Biochemist: The target is an ABM domain-containing protein from Eggerthellaceae, or possibly one domain of it: MIKVVANHVVLESRIDEFLEAGRQMIEASSNDVGNVHYTLNKNVQRGNEFAIIEMWESQEALAAHMESDHFKKYAPLMGSMLVEEPAIDVYEEV

The starting minibinder is: SEEEEEEEELLELMEKFERMAEDFYEEYREELEEGGGEEREEIEKGLYFALRYIFKIVKQLVEIRERRRERR

The predicted pose of the binder on its target:
């Protein structure tokens, strides 16, 4: 089980647009083979920060997700609305 | 051997990363060639950050495998 936390610091003027792209990414990614969990989450202290929290059955499932059409479409679009590069942490369960 | 299989998997992930970078560039090639300065910069930032996302994941997956081998 692979767990990913991807934090996004979003340009405040682009938050609504970011969330719309994010909804489409979430919907498609939740249907990817081997996806266990894929949600977009708002930081309760900093309203322009949003974390995608992911769980994947395997490294292969995660790799296939990053090659998907929806990832290729929405990852650059979402990235274009950020203040800085996303902060990515990968976890394995203990 | 298990080590040879892991090295082959890591190489495959790196090759996928390189191919994905090429695919991202090709998907937006026309916008990059035709876009005005601000629009082009926005697209380039998005492509770069998406590639950084992939790179950070691949790097950490490789590190997990290396740490498991070192514990032995």
């Amino acid at each position: 089980m692979i767990k990913v936390v991807a934090n996004h610091v979003v340009l405040e003027s682009r938050i609504d647009e970011f969330l719309e792209a994010g909804r489409q990414m979430i919907e498609a990614s939740s249907n990817d083979v081997g996806n266990v969990h894929y949600t977009l989450n708002k930081n309760v202290q900093r309203g322009n920060e949003f974390a995608i929290i992911e769980m994947w059955e395997s490294q292969e499932a995660l790799a296939a997700h990053m090659e998907s059409d929806h990832f290729k479409k929405y990852a650059p679009l979402m990235g274009s609305m950020l203040v800085e590069e996303p902060a990515i942490d990968v976890y394995e369960e203990v | 051997s298990e080590e040879e299989e892991e090295e082959e998997e890591l190489l495959e992930l790196m090759e996928k990363f390189e191919r994905m970078a090429e695919d991202f560039y090709e998907e937006y090639r026309e916008e990059l060639e035709e876009g005005g300065g601000e629009e082009r910069e926005e697209i380039e930032k998005g492509l770069y950050f998406a590639l950084r996302y992939i790179f950070k994941i691949v790097k950490q997956l490789v590190e997990i495998r290396e740490r498991r081998r070192e514990r032995r």

Structural biologist: Every structure and binding outcome here comes from a prediction model, not from measurement.

Biochemist: What does L61Y, in the binder's second helix, do?

Structural biologist: It is predicted to bind more weakly than the starting design, which remains the parent. Tyrosine touches the target's Ile2 and Gln59 just as leucine does, while binder Ile57 loses target Leu62 and binder Asp23 gains target Lys72. The larger ring may disturb nearby packing, but the contacts give no clear cause.

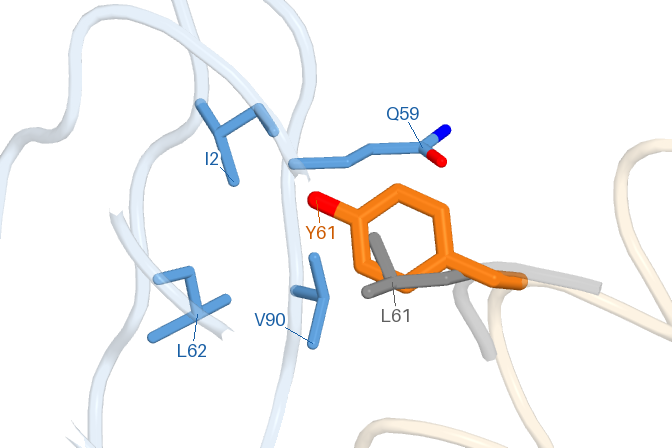
L61Y near target Ile2, Gln59, Leu62 and Val90, with the old side chain gray, the new one orange and target residues blue. Throughout, dashed lines are the polar contacts of just the one model drawn; the text follows the consensus of the predictions, so the two can differ.

Biochemist: How about E27K/L47P/Y53H?

Structural biologist: That variant is less likely to bind, by the model. Binder Tyr53 hydrogen-bonds to target Glu54 and lies against Met66, Phe71 and Ile88; histidine reaches only Pro86 and Ile88. Pro47 still meets target Pro76, though proline tends to destabilize a helix, and Lys27 makes no lasting contact. The three share the blame.

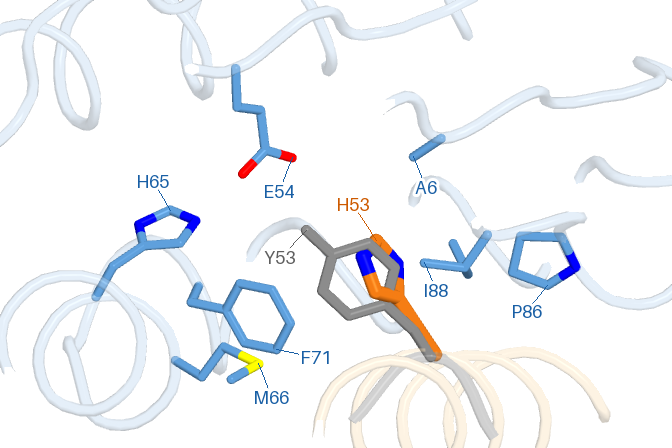
Y53H with target Glu54, Met66, Phe71, Pro86 and Ile88.

Biochemist: And M20V/F49Y, one substitution in each helix?

Structural biologist: Predicted binding is about the same, so the parent stays. Val20 keeps target Glu67 but no longer reaches Met66. Tyr49 covers the same target residues as phenylalanine, Gly79, Leu82 and Glu84 through Pro86, suggesting that either ring fits there.

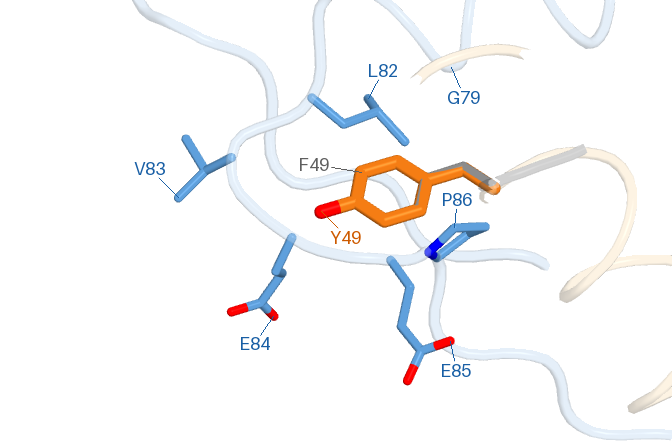
F49Y with target Gly79, Leu82, Glu84, Glu85 and Pro86.

Biochemist: What happens with F24M in the first helix?

Structural biologist: It is expected to enhance affinity and becomes the parent. Methionine keeps target Lys72 and Pro76 while giving up Phe71. Elsewhere, binder Asp23, Glu27 and Leu61 gain contact with target Lys72, Lys73 and Leu62, respectively. A flexible side chain may let the helices settle closer than the rigid ring does.

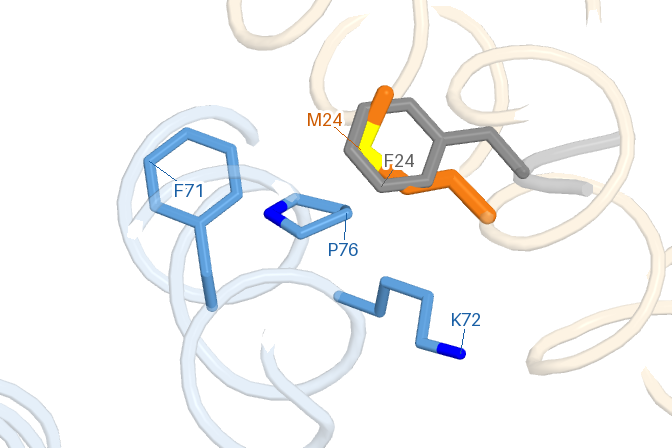
F24M with target Phe71, Lys72 and Pro76.

Biochemist: What about R68K, toward the binder's C-terminus?

Structural biologist: Expected affinity hardly changes, and it is not kept. Lysine forms the same salt bridge with target Glu92, so either positive side chain seems to serve.

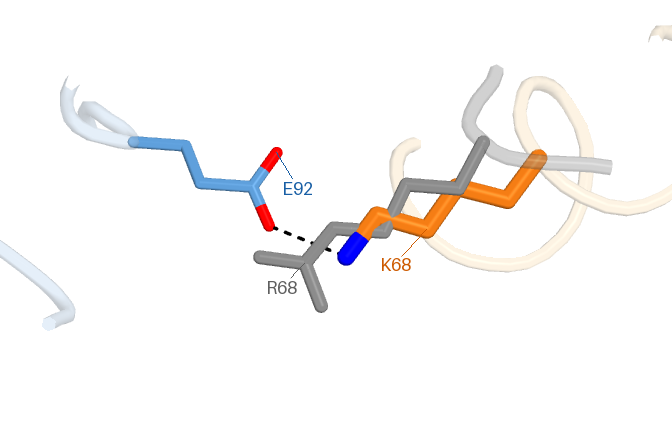
R68K with target Glu92.

Biochemist: How does E42Q/G46R/R65M fare?

Structural biologist: It is predicted to bind much more weakly. Gln42 loses the salt bridge to target Arg14, and Met65 touches target Gln59 without arginine's hydrogen bond. Binder Gly46 just grazes target Ala75, Pro76, Gly79 and Ser80, and arginine puts a long side chain there against Pro76. Crowding is plausible, especially as binder Lys16 also lets go of target Glu67, but this variant cannot separate the causes.

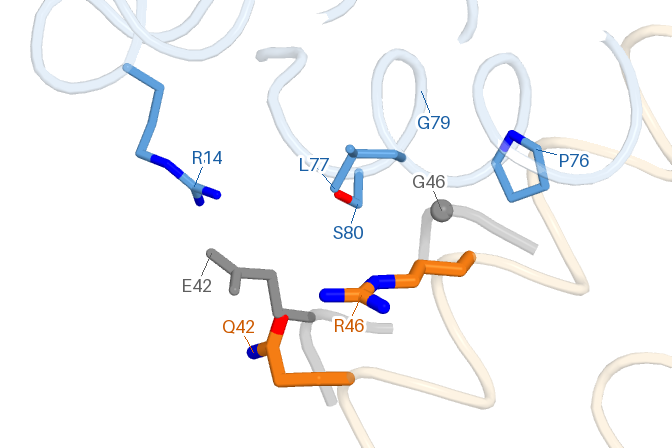
G46R and E42Q with target Arg14, Pro76, Gly79 and Ser80.

Biochemist: And two alanines, E42A/L51A?

Structural biologist: The variant is about as likely to bind as the parent, by the model, and is set aside. Binder position 51 has no stable target contact either way. Ala42 gives up the bridge to target Arg14, so that bridge looks dispensable, and the previous loss more probably comes from G46R or R65M.

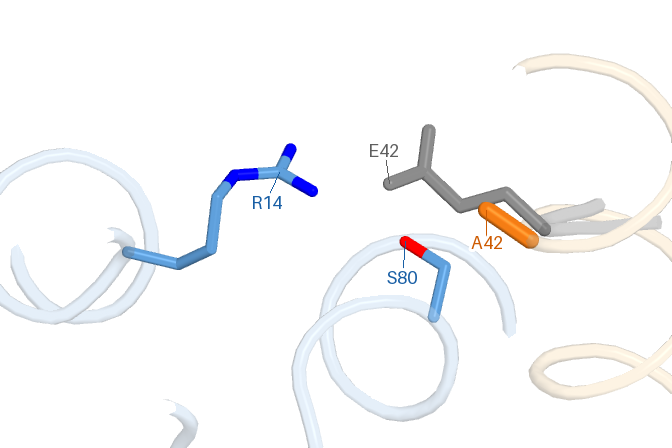
E42A with target Arg14 and Ser80.

Biochemist: Back in the first helix, what does M20I/E27I do?

Structural biologist: This pair is predicted to bind more tightly and joins F24M in the parent. Ile20 trades target Met66 for Lys72 while keeping Glu67, Ile27 shifts from target Lys73 to Lys72, and binder Met24 picks up target Phe71. Lysine's long hydrocarbon stem can support nonpolar packing, which may explain the gain, though neither isoleucine can be credited alone.

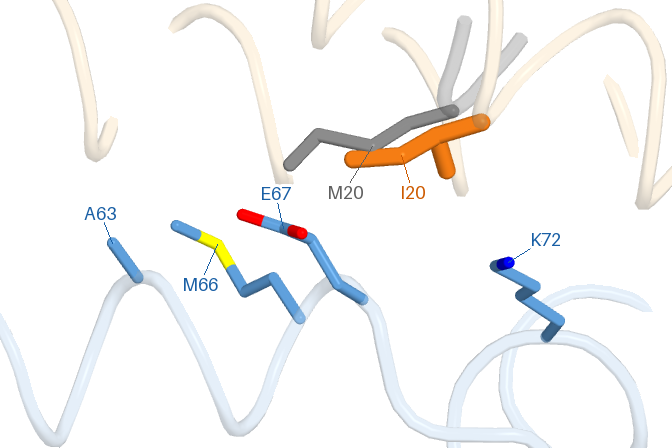
M20I with target Met66, Glu67 and Lys72.

Biochemist: What comes of F49L/R52K/L61Y?

Structural biologist: Together they are expected to reduce affinity. Leu49 retains target Glu85 and Pro86 but leaves Gly79, Leu82 and Glu84 uncovered, while Lys52 preserves the bridge to Glu85. Tyr61 gains target Ile2 and Val90, yet binder Ile57 and Gln60 both lose target Ile88. Since L61Y is unfavorable alone, the missing ring at 49 is only one suspect.

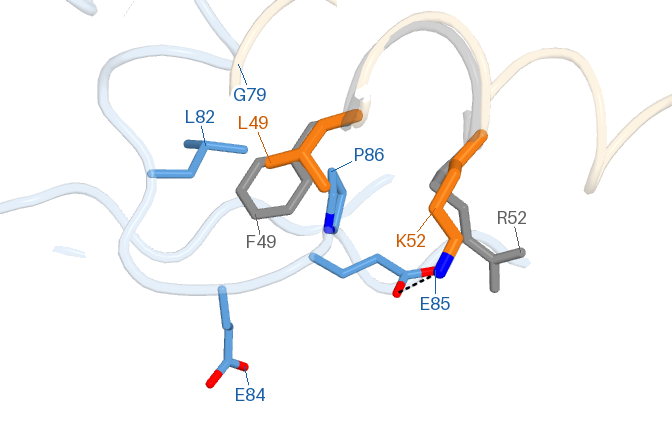
F49L and R52K with target Gly79, Leu82, Glu84, Glu85 and Pro86.

Biochemist: What about Y53F/I64L/R67N?

Structural biologist: There is little change in predicted binding, so the parent stands. Phe53 loses the hydrogen bond to target Glu54 and contact with Met66, but rests on Ala6, Phe71 and Ile88, so the hydroxyl appears optional. Leu64 meets target Glu92, and binder position 67 stays out of the interface.

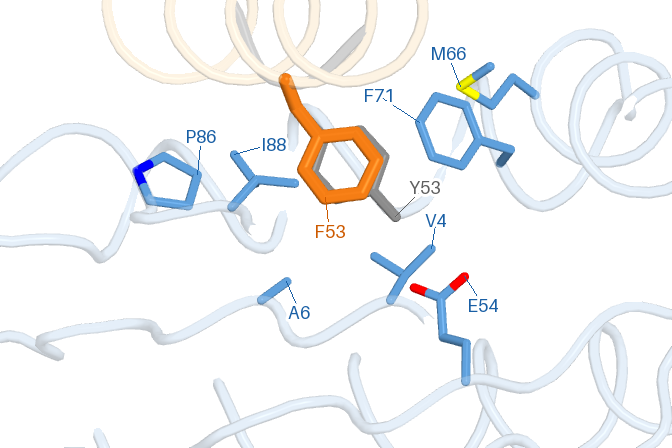
Y53F with target Ala6, Glu54, Met66, Phe71 and Ile88.

Biochemist: And Q60A on its own?

Structural biologist: It leaves expected affinity roughly where it is and is not adopted. Glutamine hydrogen-bonds to the backbone of target Ile88 and Val90, whereas alanine merely touches Val90. Those bonds may do little more than replace bonds to water.

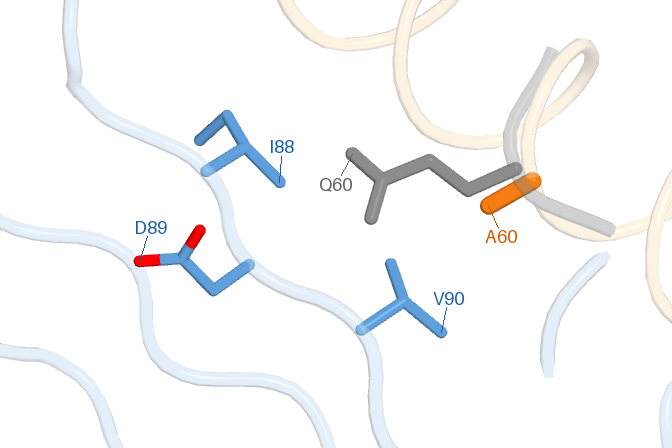
Q60A with target Ile88, Asp89 and Val90.

Biochemist: How does Y28R/L47V compare?

Structural biologist: By the model, it is less likely to bind. Binder Tyr28 hydrogen-bonds to the backbone of target Lys73 and leans on Lys73 and Pro76; arginine loses that bond and lies on Pro76 and Leu77. The shorter Val47 hardly reaches Pro76. Both changes plausibly loosen the hold on this target helix.

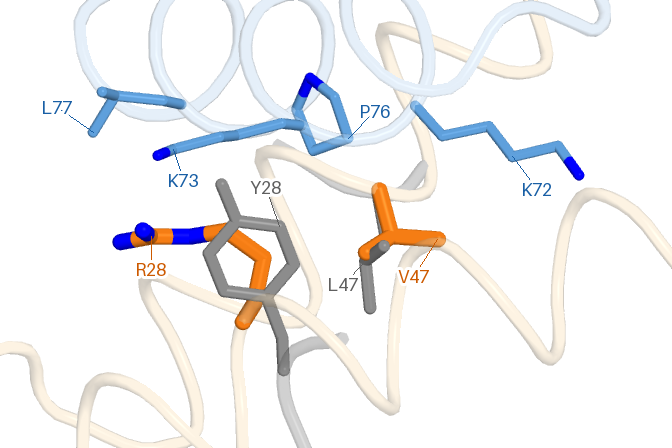
Y28R and L47V with target Lys72, Lys73, Pro76 and Leu77.

Biochemist: And Y28F/I54R?

Structural biologist: That variant is far less likely to bind, by the model, which finds no reliable placement for it. In the parent, binder Ile54 sits on target Met66 and Phe71, where burying a charge would probably be costly. Phe28 also lacks the hydroxyl for bonding to target Lys73, so both may contribute.

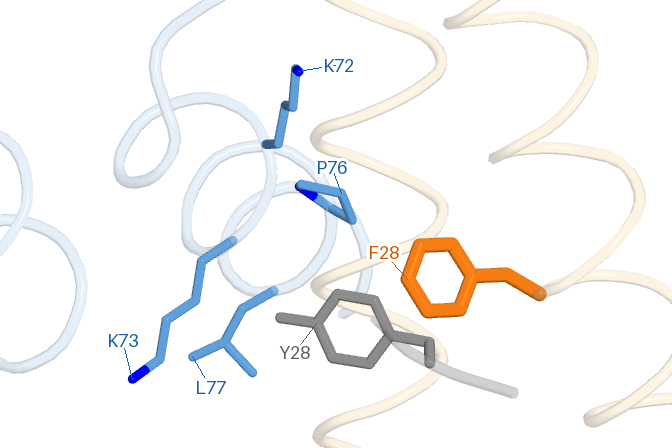
Y28F, laid onto the parent's pose, with target Lys72, Lys73, Pro76 and Leu77.

Biochemist: What does A50L/R65K do in the second helix?

Structural biologist: It is expected to reduce affinity sharply. Leu50 adds target Phe71 to alanine's contacts with Ala75 and Pro76, but binder Phe49 loses target Gly79 and binder Tyr53 loses target Met66. The extra bulk may wedge the surfaces apart. Lys65 also lacks arginine's hydrogen bond to target Gln59, so the cause is not isolated.

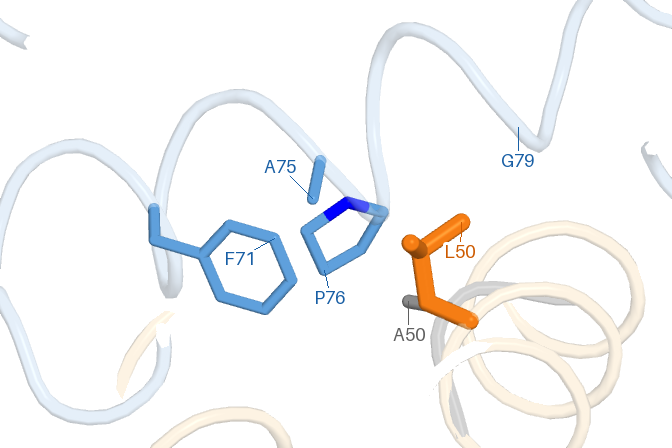
A50L with target Phe71, Ala75, Pro76 and Gly79.

Biochemist: What about K16H/K56Y/I57Y?

Structural biologist: Predicted binding is much weaker. Tyr56 hydrogen-bonds to target Glu85 but forfeits lysine's salt bridge there, its bond to the Pro86 backbone and its contact with Ile88. Tyr57 keeps target Leu62 and Met66 and bonds to the Gln59 backbone, yet loses Val4 and Ile88. His16 gains a bond to target Glu67. The new bonds apparently cannot offset the weakened hold around Ile88.

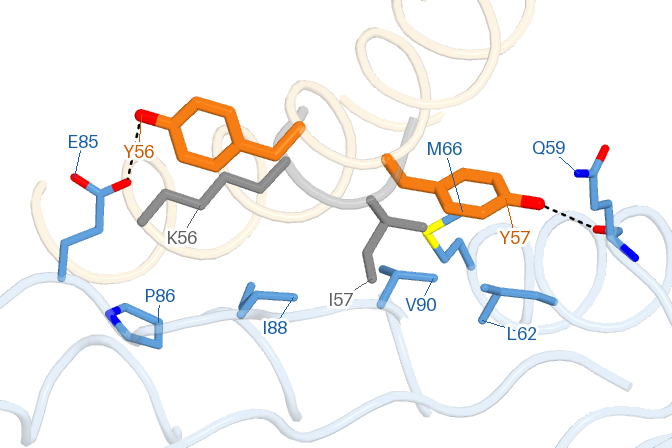
I57Y and K56Y with target Gln59, Leu62, Met66, Glu85, Pro86 and Ile88.

Biochemist: And K16D/L47I, which includes a charge reversal?

Structural biologist: The model gives about the same likelihood of binding, and the parent is retained. Asp16 sits near the like charge of target Glu67, but binder Arg19 forms a salt bridge to that glutamate, perhaps compensating. Ile47 meets target Pro76 as leucine does.

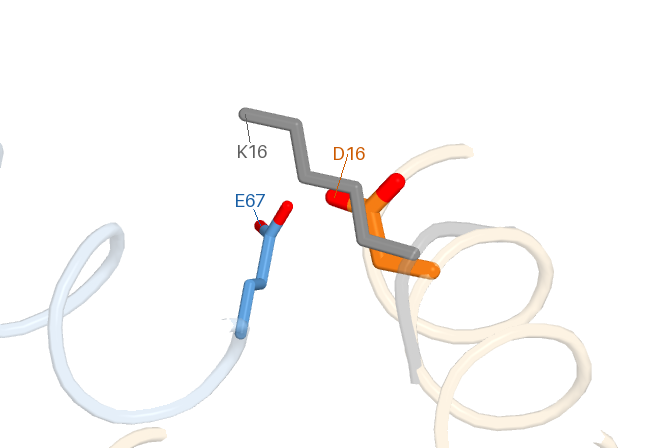
K16D with target Glu67.

Biochemist: How does Y53R/R71Y turn out?

Structural biologist: No real shift in affinity is expected, so neither is kept. Arg53 still lies against target Phe71 and Ile88, and adds a salt bridge to Glu54 and a hydrogen bond to Tyr38. Those partners probably make a charge tolerable here. Binder Tyr71, in the tail, makes no consistent contact.

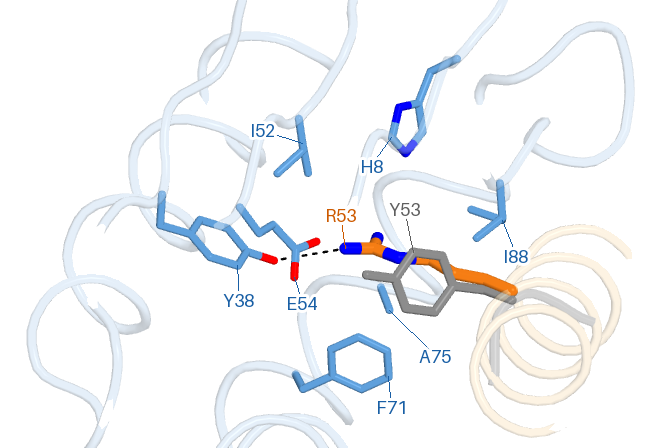
Y53R with target Tyr38, Glu54, Phe71 and Ile88.

Biochemist: What about I20Q/G46Y/Q60N?

Structural biologist: Binding becomes far less likely, by the model, and no dependable pose emerges. Gln20 replaces a nonpolar side chain against target Glu67 and Lys72, and Asn60 shortens one that can already be cut to alanine. I suspect Tyr46 most, since both variants that enlarge this glycine do badly, though neither changes it alone.

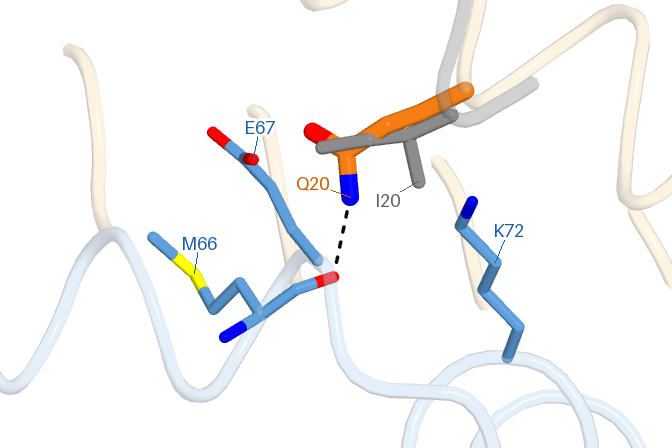
I20Q with target Met66, Glu67 and Lys72.

Biochemist: And L47I/V62L/I64R?

Structural biologist: This variant is predicted to bind more tightly and becomes the parent. Binder Ile64 only brushes the target, whereas Arg64 lies against target Ile2 and Glu92, hydrogen-bonds to Gln59 and forms a salt bridge with Glu92. Ile47 keeps target Pro76, and binder Leu62 makes no steady contact. Arginine is the likeliest source of the gain, although it is not tested alone.

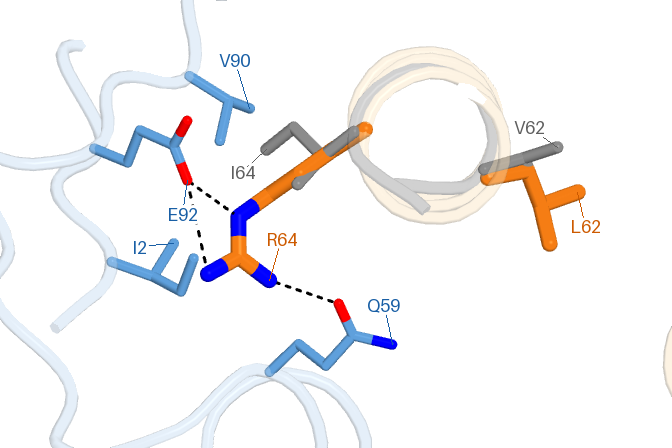
I64R and V62L with target Ile2, Gln59, Val90 and Glu92.

Biochemist: Which design is best overall?

Structural biologist: That one, carrying M20I/F24M/E27I/L47I/V62L/I64R. It is predicted to bind far more tightly than the start, with a confidently modelled interface. Its sequence is: SEEEEEEEELLELMEKFERIAEDMYEIYREELEEGGGEEREEIEKGIYFALRYIFKIVKQLLERRERRRERR

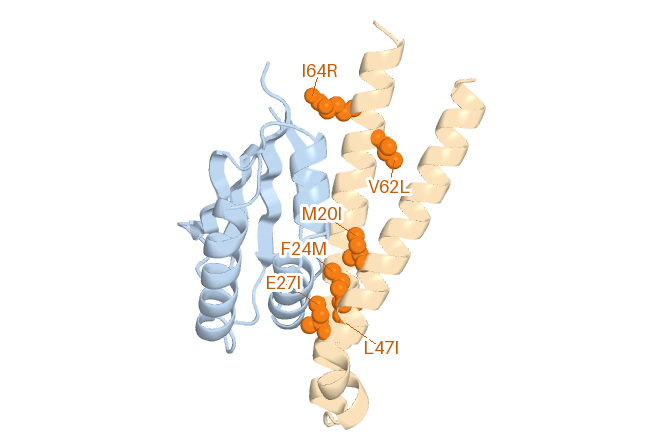
The whole final complex, with the target pale blue, the binder pale orange and side chains that differ from the start as orange spheres.

Biochemist: So what does this target want from a binder?

Structural biologist: The predictions favor nonpolar packing along the target surface from Met66 to Pro76. The binder's first helix supplies Ile20, Met24 and Ile27 around target Lys72, with Tyr28 bonding to the Lys73 backbone. The second supplies leucine or isoleucine at 47 against target Pro76, an aromatic ring at 49 over the Leu82 to Pro86 loop, and aliphatic residues at 54, 57 and 61 across Phe71, Met66, Ile88 and Ile2. Binder position 53 accepts tyrosine, phenylalanine or arginine, each reaching target Phe71 and Ile88.

They also favor positive side chains facing the target's acidic edge: binder 52 and 56 toward Glu85, and 64 and 68 toward Glu92. The polar contacts of binder Glu42 and Gln60 seem expendable.

Tyrosine at binder position 61 is disfavored even alone. On evidence from combined substitutions, the predictions also argue against enlarging Gly46 or Ala50, a charge at 54, proline or valine at 47, tyrosines at 56 and 57, and replacing Tyr28 or Arg65.